The surface that the binder covers on ferredoxin:thioredoxin reductase from the Asgard group combines an acidic helix bearing an exposed methionine, cysteine-containing loops, and a stretch of hydrophobic and acidic residues near the C-terminus.

Target sequence: MKEKTAEDVSKYVKQVADKRGWILHPNDDGTLDMLVDGLKDYYNRVGYFNCPCRDSYEDMKFDRDIMCPCDYAQPDIDEFGRCYCALFLDPDFDFKVEIEMIPERRPEEKW

Starting minibinder, 78 residues: DRRERRLRRLEILLRRAEQNPEGQRELFEFIIFNGFDGFPVLKEVHEKYKDKMKKINPFLAQIFEQFLEREERRRKRQ

Structure prediction before any mutation:
């Protein structure tokens, strides 16, 4: 399996955001870099882009729902303006509003 | 004491996170990859430092809380 660099992952998440009509988290405080590194580390360890904010079962079939972009990203963005890990945001996300905790949408049997 | 070493490590990472974005990456990695073995220490860190973490990076603070909630629920299922 070919390892991916942070640059490879940055291109991927940019393509995802552009396709879905989302924006990426700003990198002023390093948040985007942190999430990109998390995706990179998961890919190089397990062979797929596991959500950086969730544990991996290291089984692609079991983790298909949390492969980035996860199945829960659009509903979380619709309701809260951001996905669970904050990698993807609604284009109109208001950074001045205090951030709410996003409840886990993944079925509990998969936690 | 393994617990005390982990607490000192976390305090160092919190100071680095205040200084620059690479420090925040190190803290995030420690929180997420410290896993089940680190749960008691992470809960203690959250109680002591949650307001400071929120000032450093509110998204990192939320990721920490989300992780603790999932770990707490997972422990009760076992």
């Amino acid at each position: 399996m070919k390892e991916k660099t942070a640059e490879d992952v940055s291109k991927y998440v940019k393509q995802v955001a552009d396709k879905r009509g989302w924006i990426l988290h700003p990198n002023d405080d390093g948040t985007l870099d942190m999430l990109v590194d998390g995706l990179k580390d998961y890919y190089n360890r397990v062979g797929y882009f596991n959500c950086p904010c969730r544990d991996s079962y290291e089984d692609m079939k079991f983790d298909r729902d949390i492969m980035c972009p996860c199945d829960y990203a659009q509903p979380d963005i619709d309701e809260f303006g951001r996905c669970y890990c904050a990698l993807f945001l609604d284009p109109d996300f208001d950074f001045k509003v205090e951030i709410e905790m996003i409840p886990e949408r993944r079925p509990e049997e998969k936690w | 004491d393994r617990r005390e070493r982990r607490l000192r490590r976390l305090e160092i990472l919190l100071r680095r996170a205040e200084q620059n974005p690479e420090g925040q990456r190190e803290l995030f990695e420690f929180i997420i990859f410290n896993g089940f073995d680190g749960f008691p220490v992470l809960k203690e860190v959250h109680e002591k430092y949650k307001d400071k973490m929120k000032k450093i990076n509110p998204f990192l603070a939320q990721i920490f809380e989300q992780f603790l909630e999932r770990e707490e629920r997972r422990r009760k299922r076992q």

All structures and outcomes here come from comparing computed models, and none is measured.

Initially, binder helix 2 lies against the target's Met34, Asp37 and Asp41, while helix 3 runs past its Ile99, Met101 and Trp111. The starting design is the running best until another improves on it.

Flag on F28K+F33M+N57Y: a large predicted affinity loss. Binder Phe28 originally rests against the target's Met34, Pro52 and Cys53, Phe33 meets target Tyr42, and Asn57 hydrogen-bonds to target Thr31. The variant cannot be placed reliably, but a charged lysine plausibly suits that nonpolar patch poorly.

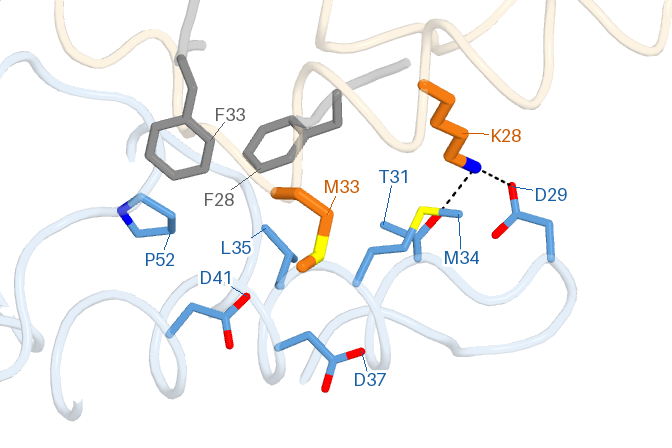
F28K and F33M, with old side chains gray, new ones orange, and target residues including Met34, Asp41 and Pro52 blue. Throughout, dashed lines are the polar contacts of just the one model drawn; the description keeps to bonds found in a majority of the models.

If I had to sum up the prediction for R25Y+Q66V+R74Y, it would be much worse. The binder gives up arginine salt bridges to target Asp37 and Asp55, plus Gln66's hydrogen bonds to the backbone of target Tyr84 and Ile102. No dependable pose emerges to show anything replacing them.

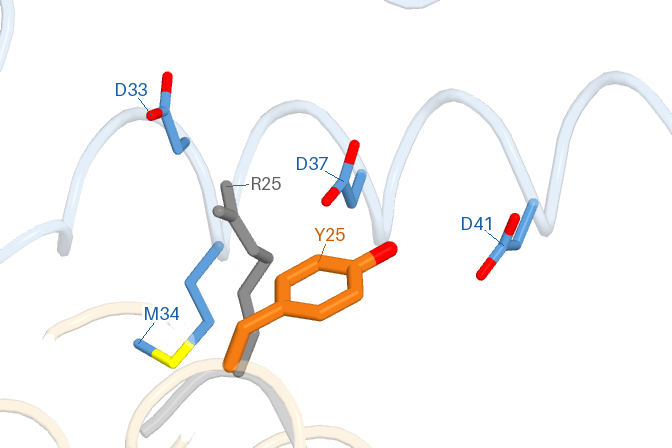
R25Y laid onto the earlier pose, near target Met34 and Asp37.

Taken as a whole, F59G+I63V+R70W is predicted to bind far less tightly than the running best. Binder Phe59 fills a pocket including target His25, Ala86, Phe93, Phe95 and Ile99, while Ile63 and Arg70 both reach target Cys53. The new pose is uncertain, though glycine would presumably leave that pocket empty.

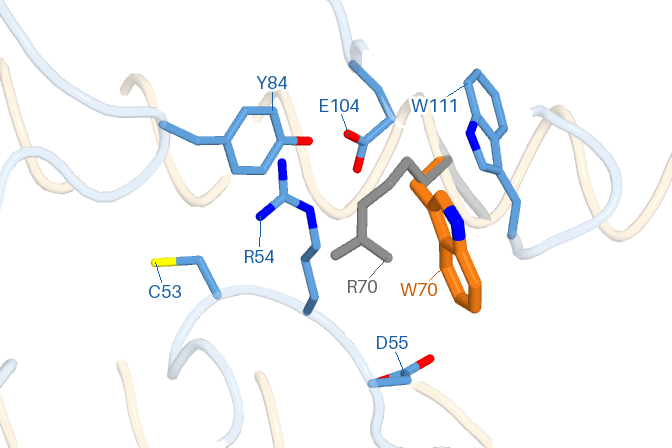
R70W laid onto the earlier pose, near target Cys53, Glu104 and Trp111.

Flag on E65Y+Q66V+E71Y+R74Y: a predicted affinity loss. Removing binder Glu71 should ease repulsion from target Asp55, but Arg74's salt bridge to that aspartate also goes, and valine cannot reproduce Gln66's hydrogen bonds. These costs may dominate, although the variant's placement is unresolved.

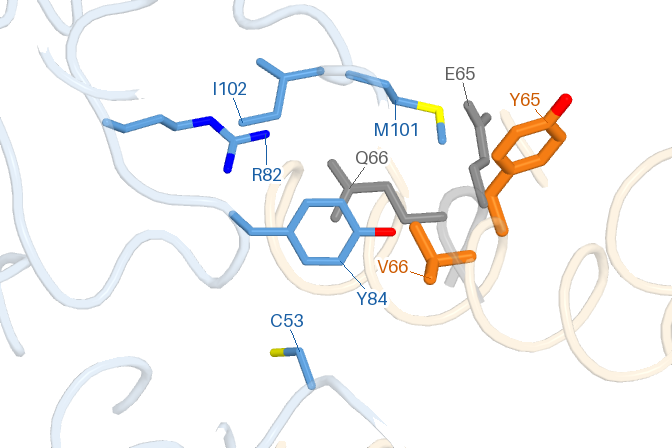
Q66V and E65Y near target Tyr84, Met101 and Ile102.

In a word, the forecast for Q66R+R73H+R74G is worse. Binder Arg73 and Arg74 normally flank target Trp111 and pair with its Glu108 and Asp55. Losing both, along with the Gln66 amide, could loosen helix 3's hold, but there is no trustworthy pose to check.

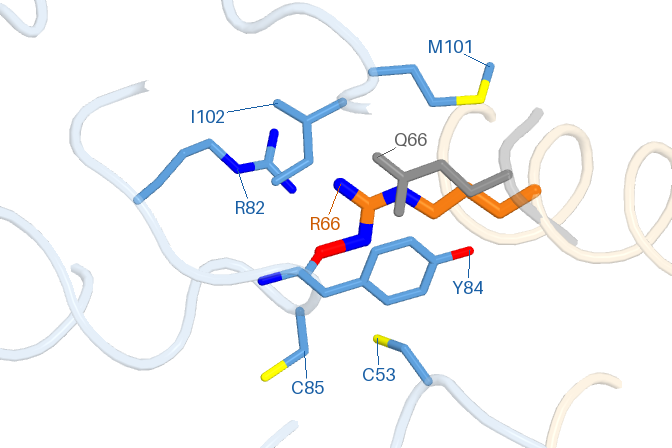
Q66R near target Arg82, Tyr84 and Ile102.

As a set, Q62W+E69I+R74Y is expected to bind less tightly than the running best. Binder Gln62 hydrogen-bonds to the backbone of target Met101, and Glu69 leans against that methionine. With the new arrangement unclear, I can only infer that greasier side chains fail to repay the lost hydrogen bond and Arg74 salt bridge.

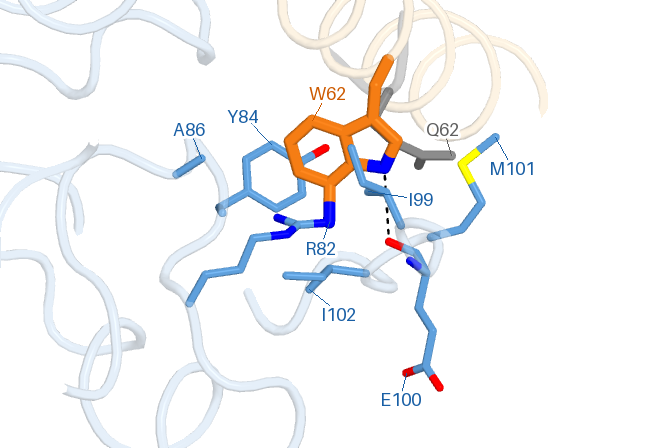
Q62W near target Ile99, Glu100 and Met101.

Flag on Q24W+F67D+R74M: little predicted change in affinity. Binder Met74 keeps contact with target Trp111 but loses the bridge to Asp55, while positions 24 and 67 stay marginal. That bridge therefore looks dispensable here, perhaps offset by new helix 2 contacts with target Met34. The starting design remains the running best.

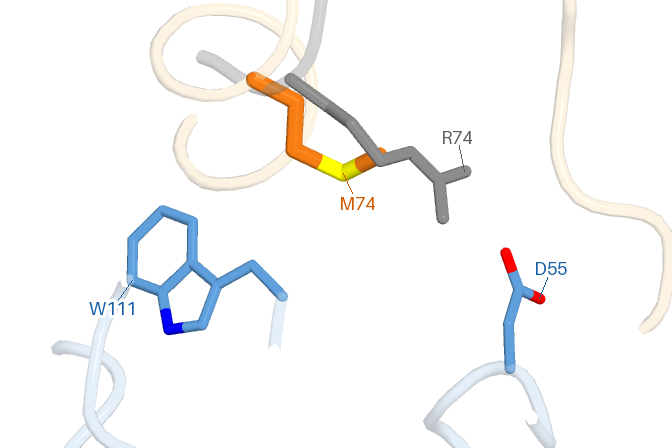
R74M beside target Asp55 and Trp111.

Summed up briefly, R25H+I63A+R74I is computed to be much worse. Two binder salt bridges, to target Asp37 and Asp55, go together, and alanine offers target Cys53 less surface than isoleucine. Without a credible pose, the blame cannot be divided.

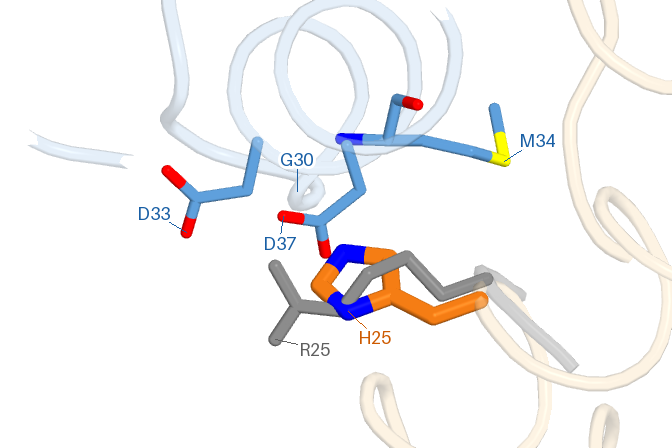
R25H near target Asp33, Met34 and Asp37.

Taken together, Q24L+E29K+R70I is predicted to bind more tightly than the running best. Binder Glu29 sits near the like-charged target Asp41, whereas Lys29 pairs with target Asp37, which Arg25 releases, and touches Met34. Ile70 gives up arginine's hydrogen bonds but still meets target Glu104 and Trp111, and Leu24 finds no lasting partner. The charge reversal is an appealing explanation, though it is not isolated. All three substitutions carry forward.

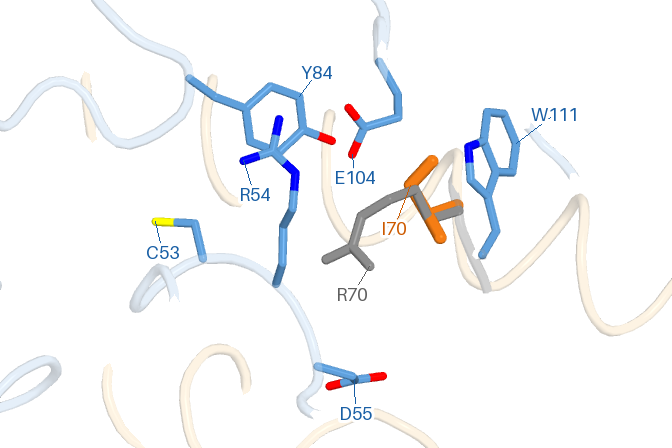
R70I near target Tyr84, Glu104 and Trp111.

Flag on F33V+E65D+R77K: a modelled affinity loss. In the new running best, Phe33 covers target Met34, Gly38 and Pro52, contacts the smaller valine loses. Binder Lys77 keeps arginine's bond to the backbone of target Glu108 but drops the one to Trp111, and position 65 stays peripheral. Shorter reach may be the shared problem.

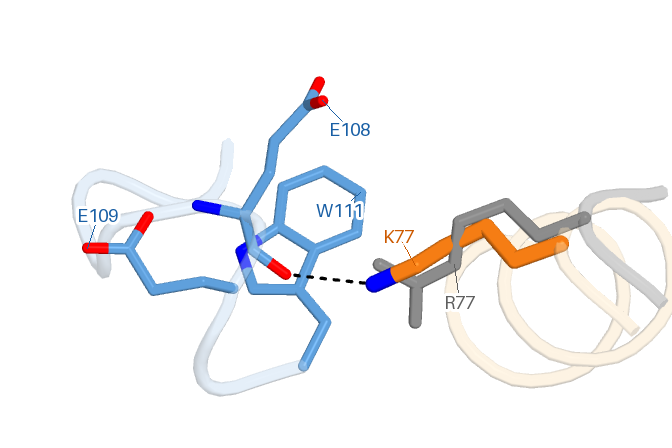
R77K near target Glu108, Glu109 and Trp111.

My one-word reading of the prediction for E65L+E71L+R74Y is worse. Binder Leu65 gains contact with target Met101, Leu71 removes a repulsion from target Asp55, and Tyr74 trades the Asp55 salt bridge for contact with target Trp111. Since that bridge seemed dispensable with methionine at 74, the contacts do not fully explain this result.

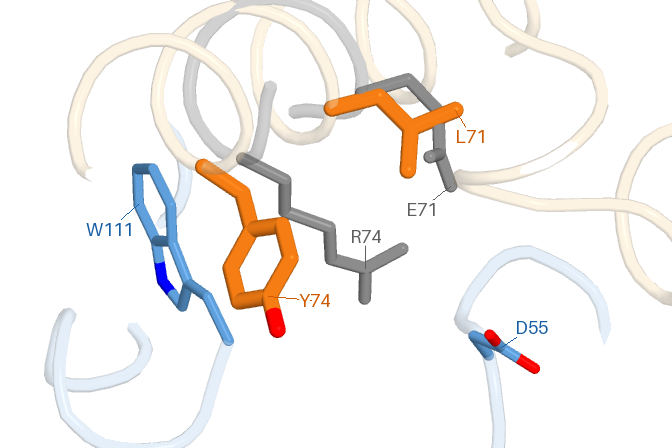
R74Y and E71L beside target Asp55 and Trp111.

As a whole, F33Y+F59H+Q66M+R73K is expected to bind far less tightly than the running best. Histidine makes the binder's pocket residue more polar, and methionine cannot match Gln66's hydrogen bonds to target Arg82, Tyr84 and Ile102. Either could matter, but the variant's position is too uncertain to tell.

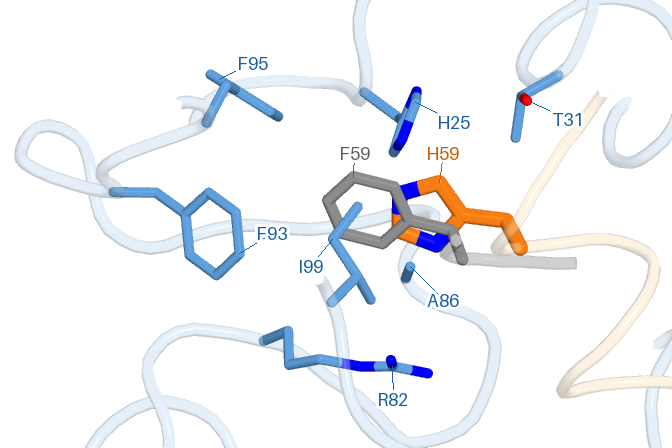
F59H among target His25, Ala86, Phe93, Phe95 and Ile99.

Flag on I32V+F59S+L60I: a large predicted affinity loss. Binder Ile32 only grazes target Pro52, and Leu60 lies against target Met34. No reliable complex results. I suspect the small, polar serine most, since it can hardly fill Phe59's hydrophobic pocket.

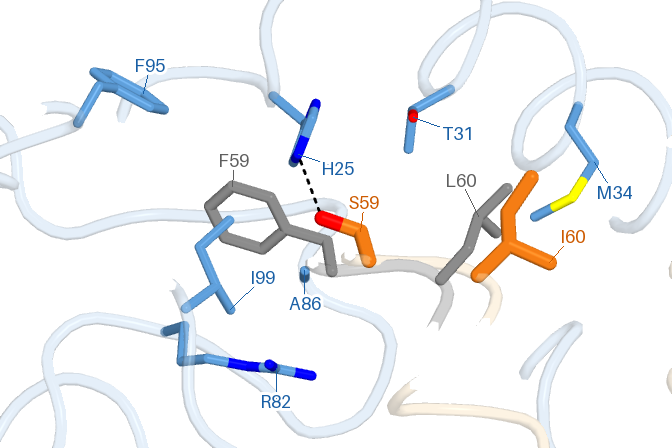
F59S and L60I near target Met34, Ala86, Phe95 and Ile99.

If I had to sum up P21R+F28H+N34D+F36R, the prediction is much better. None of these binder positions holds a steady contact in the running best. Now the pose shifts: Arg21 hydrogen-bonds to the backbone of target Asn27 and Asp28, His28 nestles against target Met34 and bonds to the Pro52 backbone, and Arg36 pairs with target Asp55. Binder Asp34 stays unengaged. Hydrogen-bond donors seem well suited to this surface of carbonyls and carboxylates. All four substitutions carry forward.

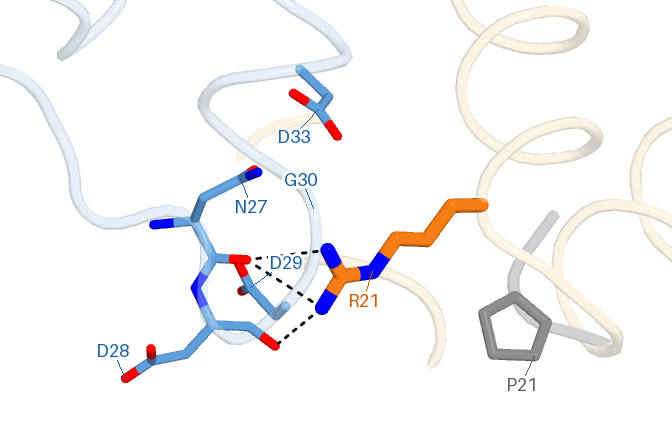
P21R near target Asn27, Asp28 and Gly30, with the old binder laid onto the new pose.

Taken together, R21T+H28W+I32L+R36A is predicted to bind far less tightly than the running best. Binder Thr21 merely brushes target Gly30, and Trp28 touches target Pro52 without the hydrogen bond. Leu32 loses isoleucine's contact with target Tyr42, and Ala36 cannot pair with target Asp55. This supports the value of the new polar contacts as a group.

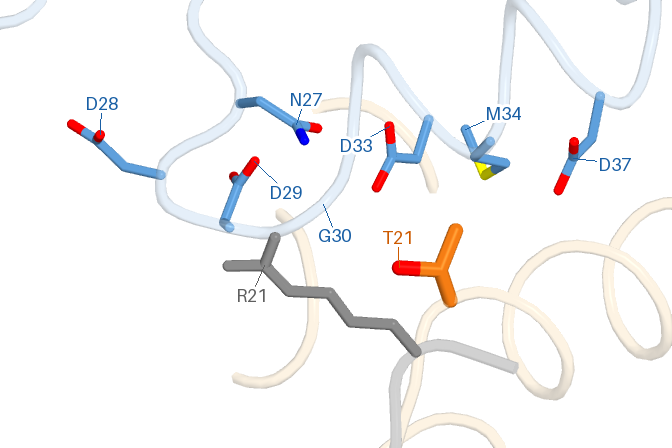
R21T near target Asn27, Asp28 and Gly30.

Flag on R36A+F59L+E69N+I70V: predicted affinity about unchanged. Binder Leu59 exchanges phenylalanine's pocket for target Leu35, Cys53 and Cys85, Val70 still meets target Trp111, and position 69 remains marginal. Arg36's salt bridge goes, so it is either inessential or compensated, perhaps by Gln62's new bonds to the target backbone. The running best stands.

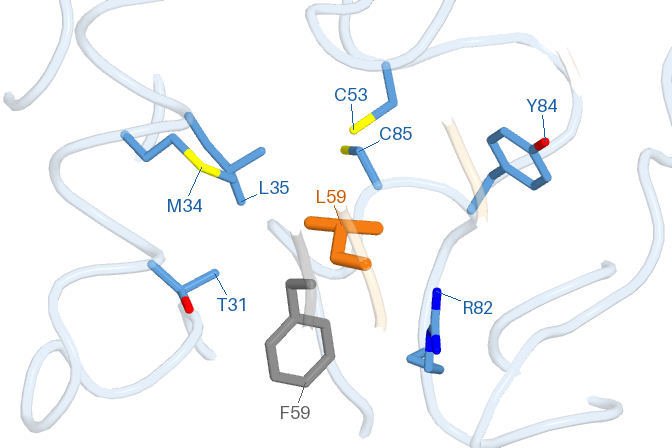
F59L near target Leu35, Cys53 and Cys85.

In a word, the forecast for F33R+P40E+Q62V is better. Binder Phe33 lies against target Asp41, Tyr42 and Arg45, whereas Arg33 forms a salt bridge with Asp41, apparently tolerating Arg45's like charge. Val62 sheds glutamine's hydrogen bonds but fits against the hydrophobic target Ile99 and Met101, and Glu40 has no regular partner. Binder Arg25 and Lys29 also gain bridges to target Asp33 and Asp37. All three substitutions carry forward.

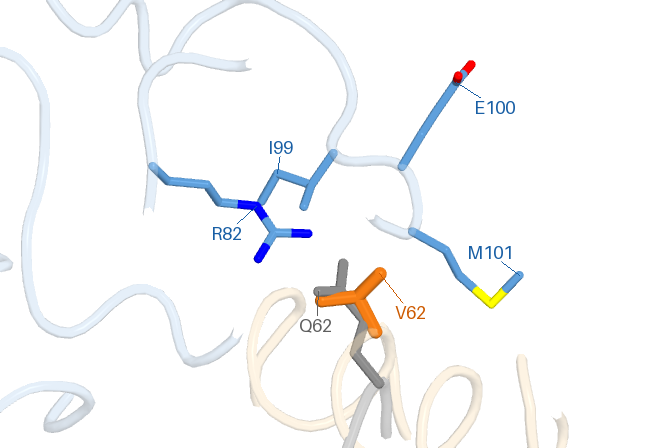
Q62V near target Arg82, Ile99 and Met101.

As a set, R33F+G38M+V62Q is expected to bind less tightly than the running best. Binder Phe33 forfeits arginine's bridge to target Asp41, Gln62 regains hydrogen bonds, including one to target Arg82, and Met38 makes no stable contact. Arg25 also loses target Asp33. Because Glu40 is retained, this suggests that Arg33, Val62 or both underlie the preceding gain, though G38M clouds the comparison.

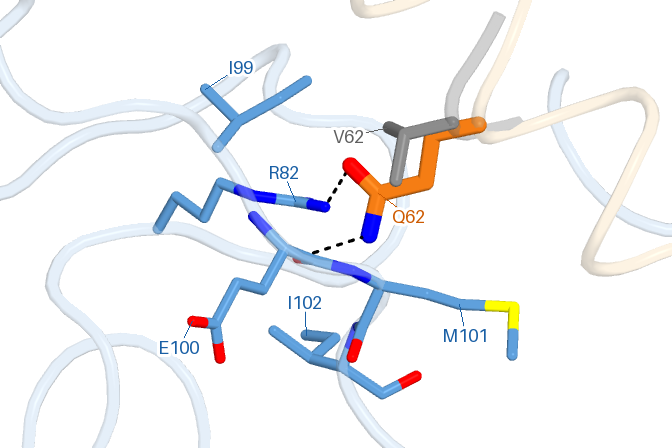
V62Q near target Arg82, Ile99, Glu100 and Met101.

The best design overall carries P21R+Q24L+F28H+E29K+F33R+N34D+F36R+P40E+Q62V+R70I. It is predicted to be far better than the start, and its interface is modelled with confidence.

Final sequence: DRRERRLRRLEILLRRAEQNREGLRELHKFIIRDGRDGFEVLKEVHEKYKDKMKKINPFLAVIFEQFLEIEERRRKRQ

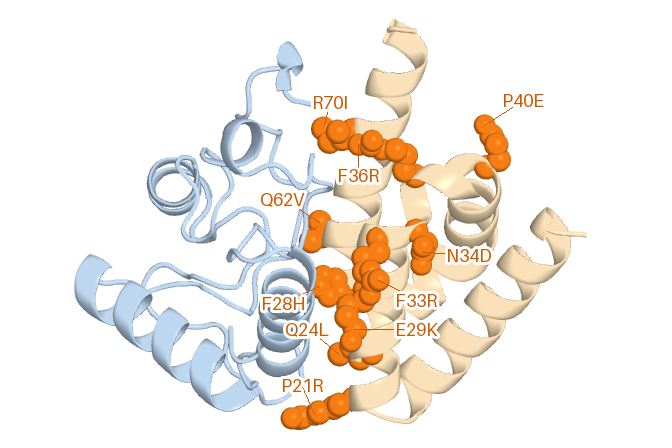
The final complex, with the target pale blue, the binder pale orange, and side chains that differ from the start as orange spheres.

The predictions favor a positively charged helix 2, with binder Arg25, Lys29, Arg33 and Arg36 facing target Asp33, Asp37, Asp41 and Asp55 respectively, although Arg36 appears negotiable. They also favor side chains that hydrogen-bond to the target backbone, namely a long arginine at 21, histidine at 28 and glutamine at 66.

Nonpolar contacts complete the preferred interface. Binder Leu24 and Leu60 cover target Met34, Val62 meets target Ile99 and Met101, and an aliphatic residue at 70 lies against target Trp111. Binder position 59 appears to want a sizeable hydrophobe, either phenylalanine or perhaps leucine.

The predictions disfavor small or polar residues at 59, replacing Gln66, tyrosine at 74, acidic residues facing the target's aspartates, and removing several polar contacts at once. Every design changes several residues together, so each of these preferences remains an inference.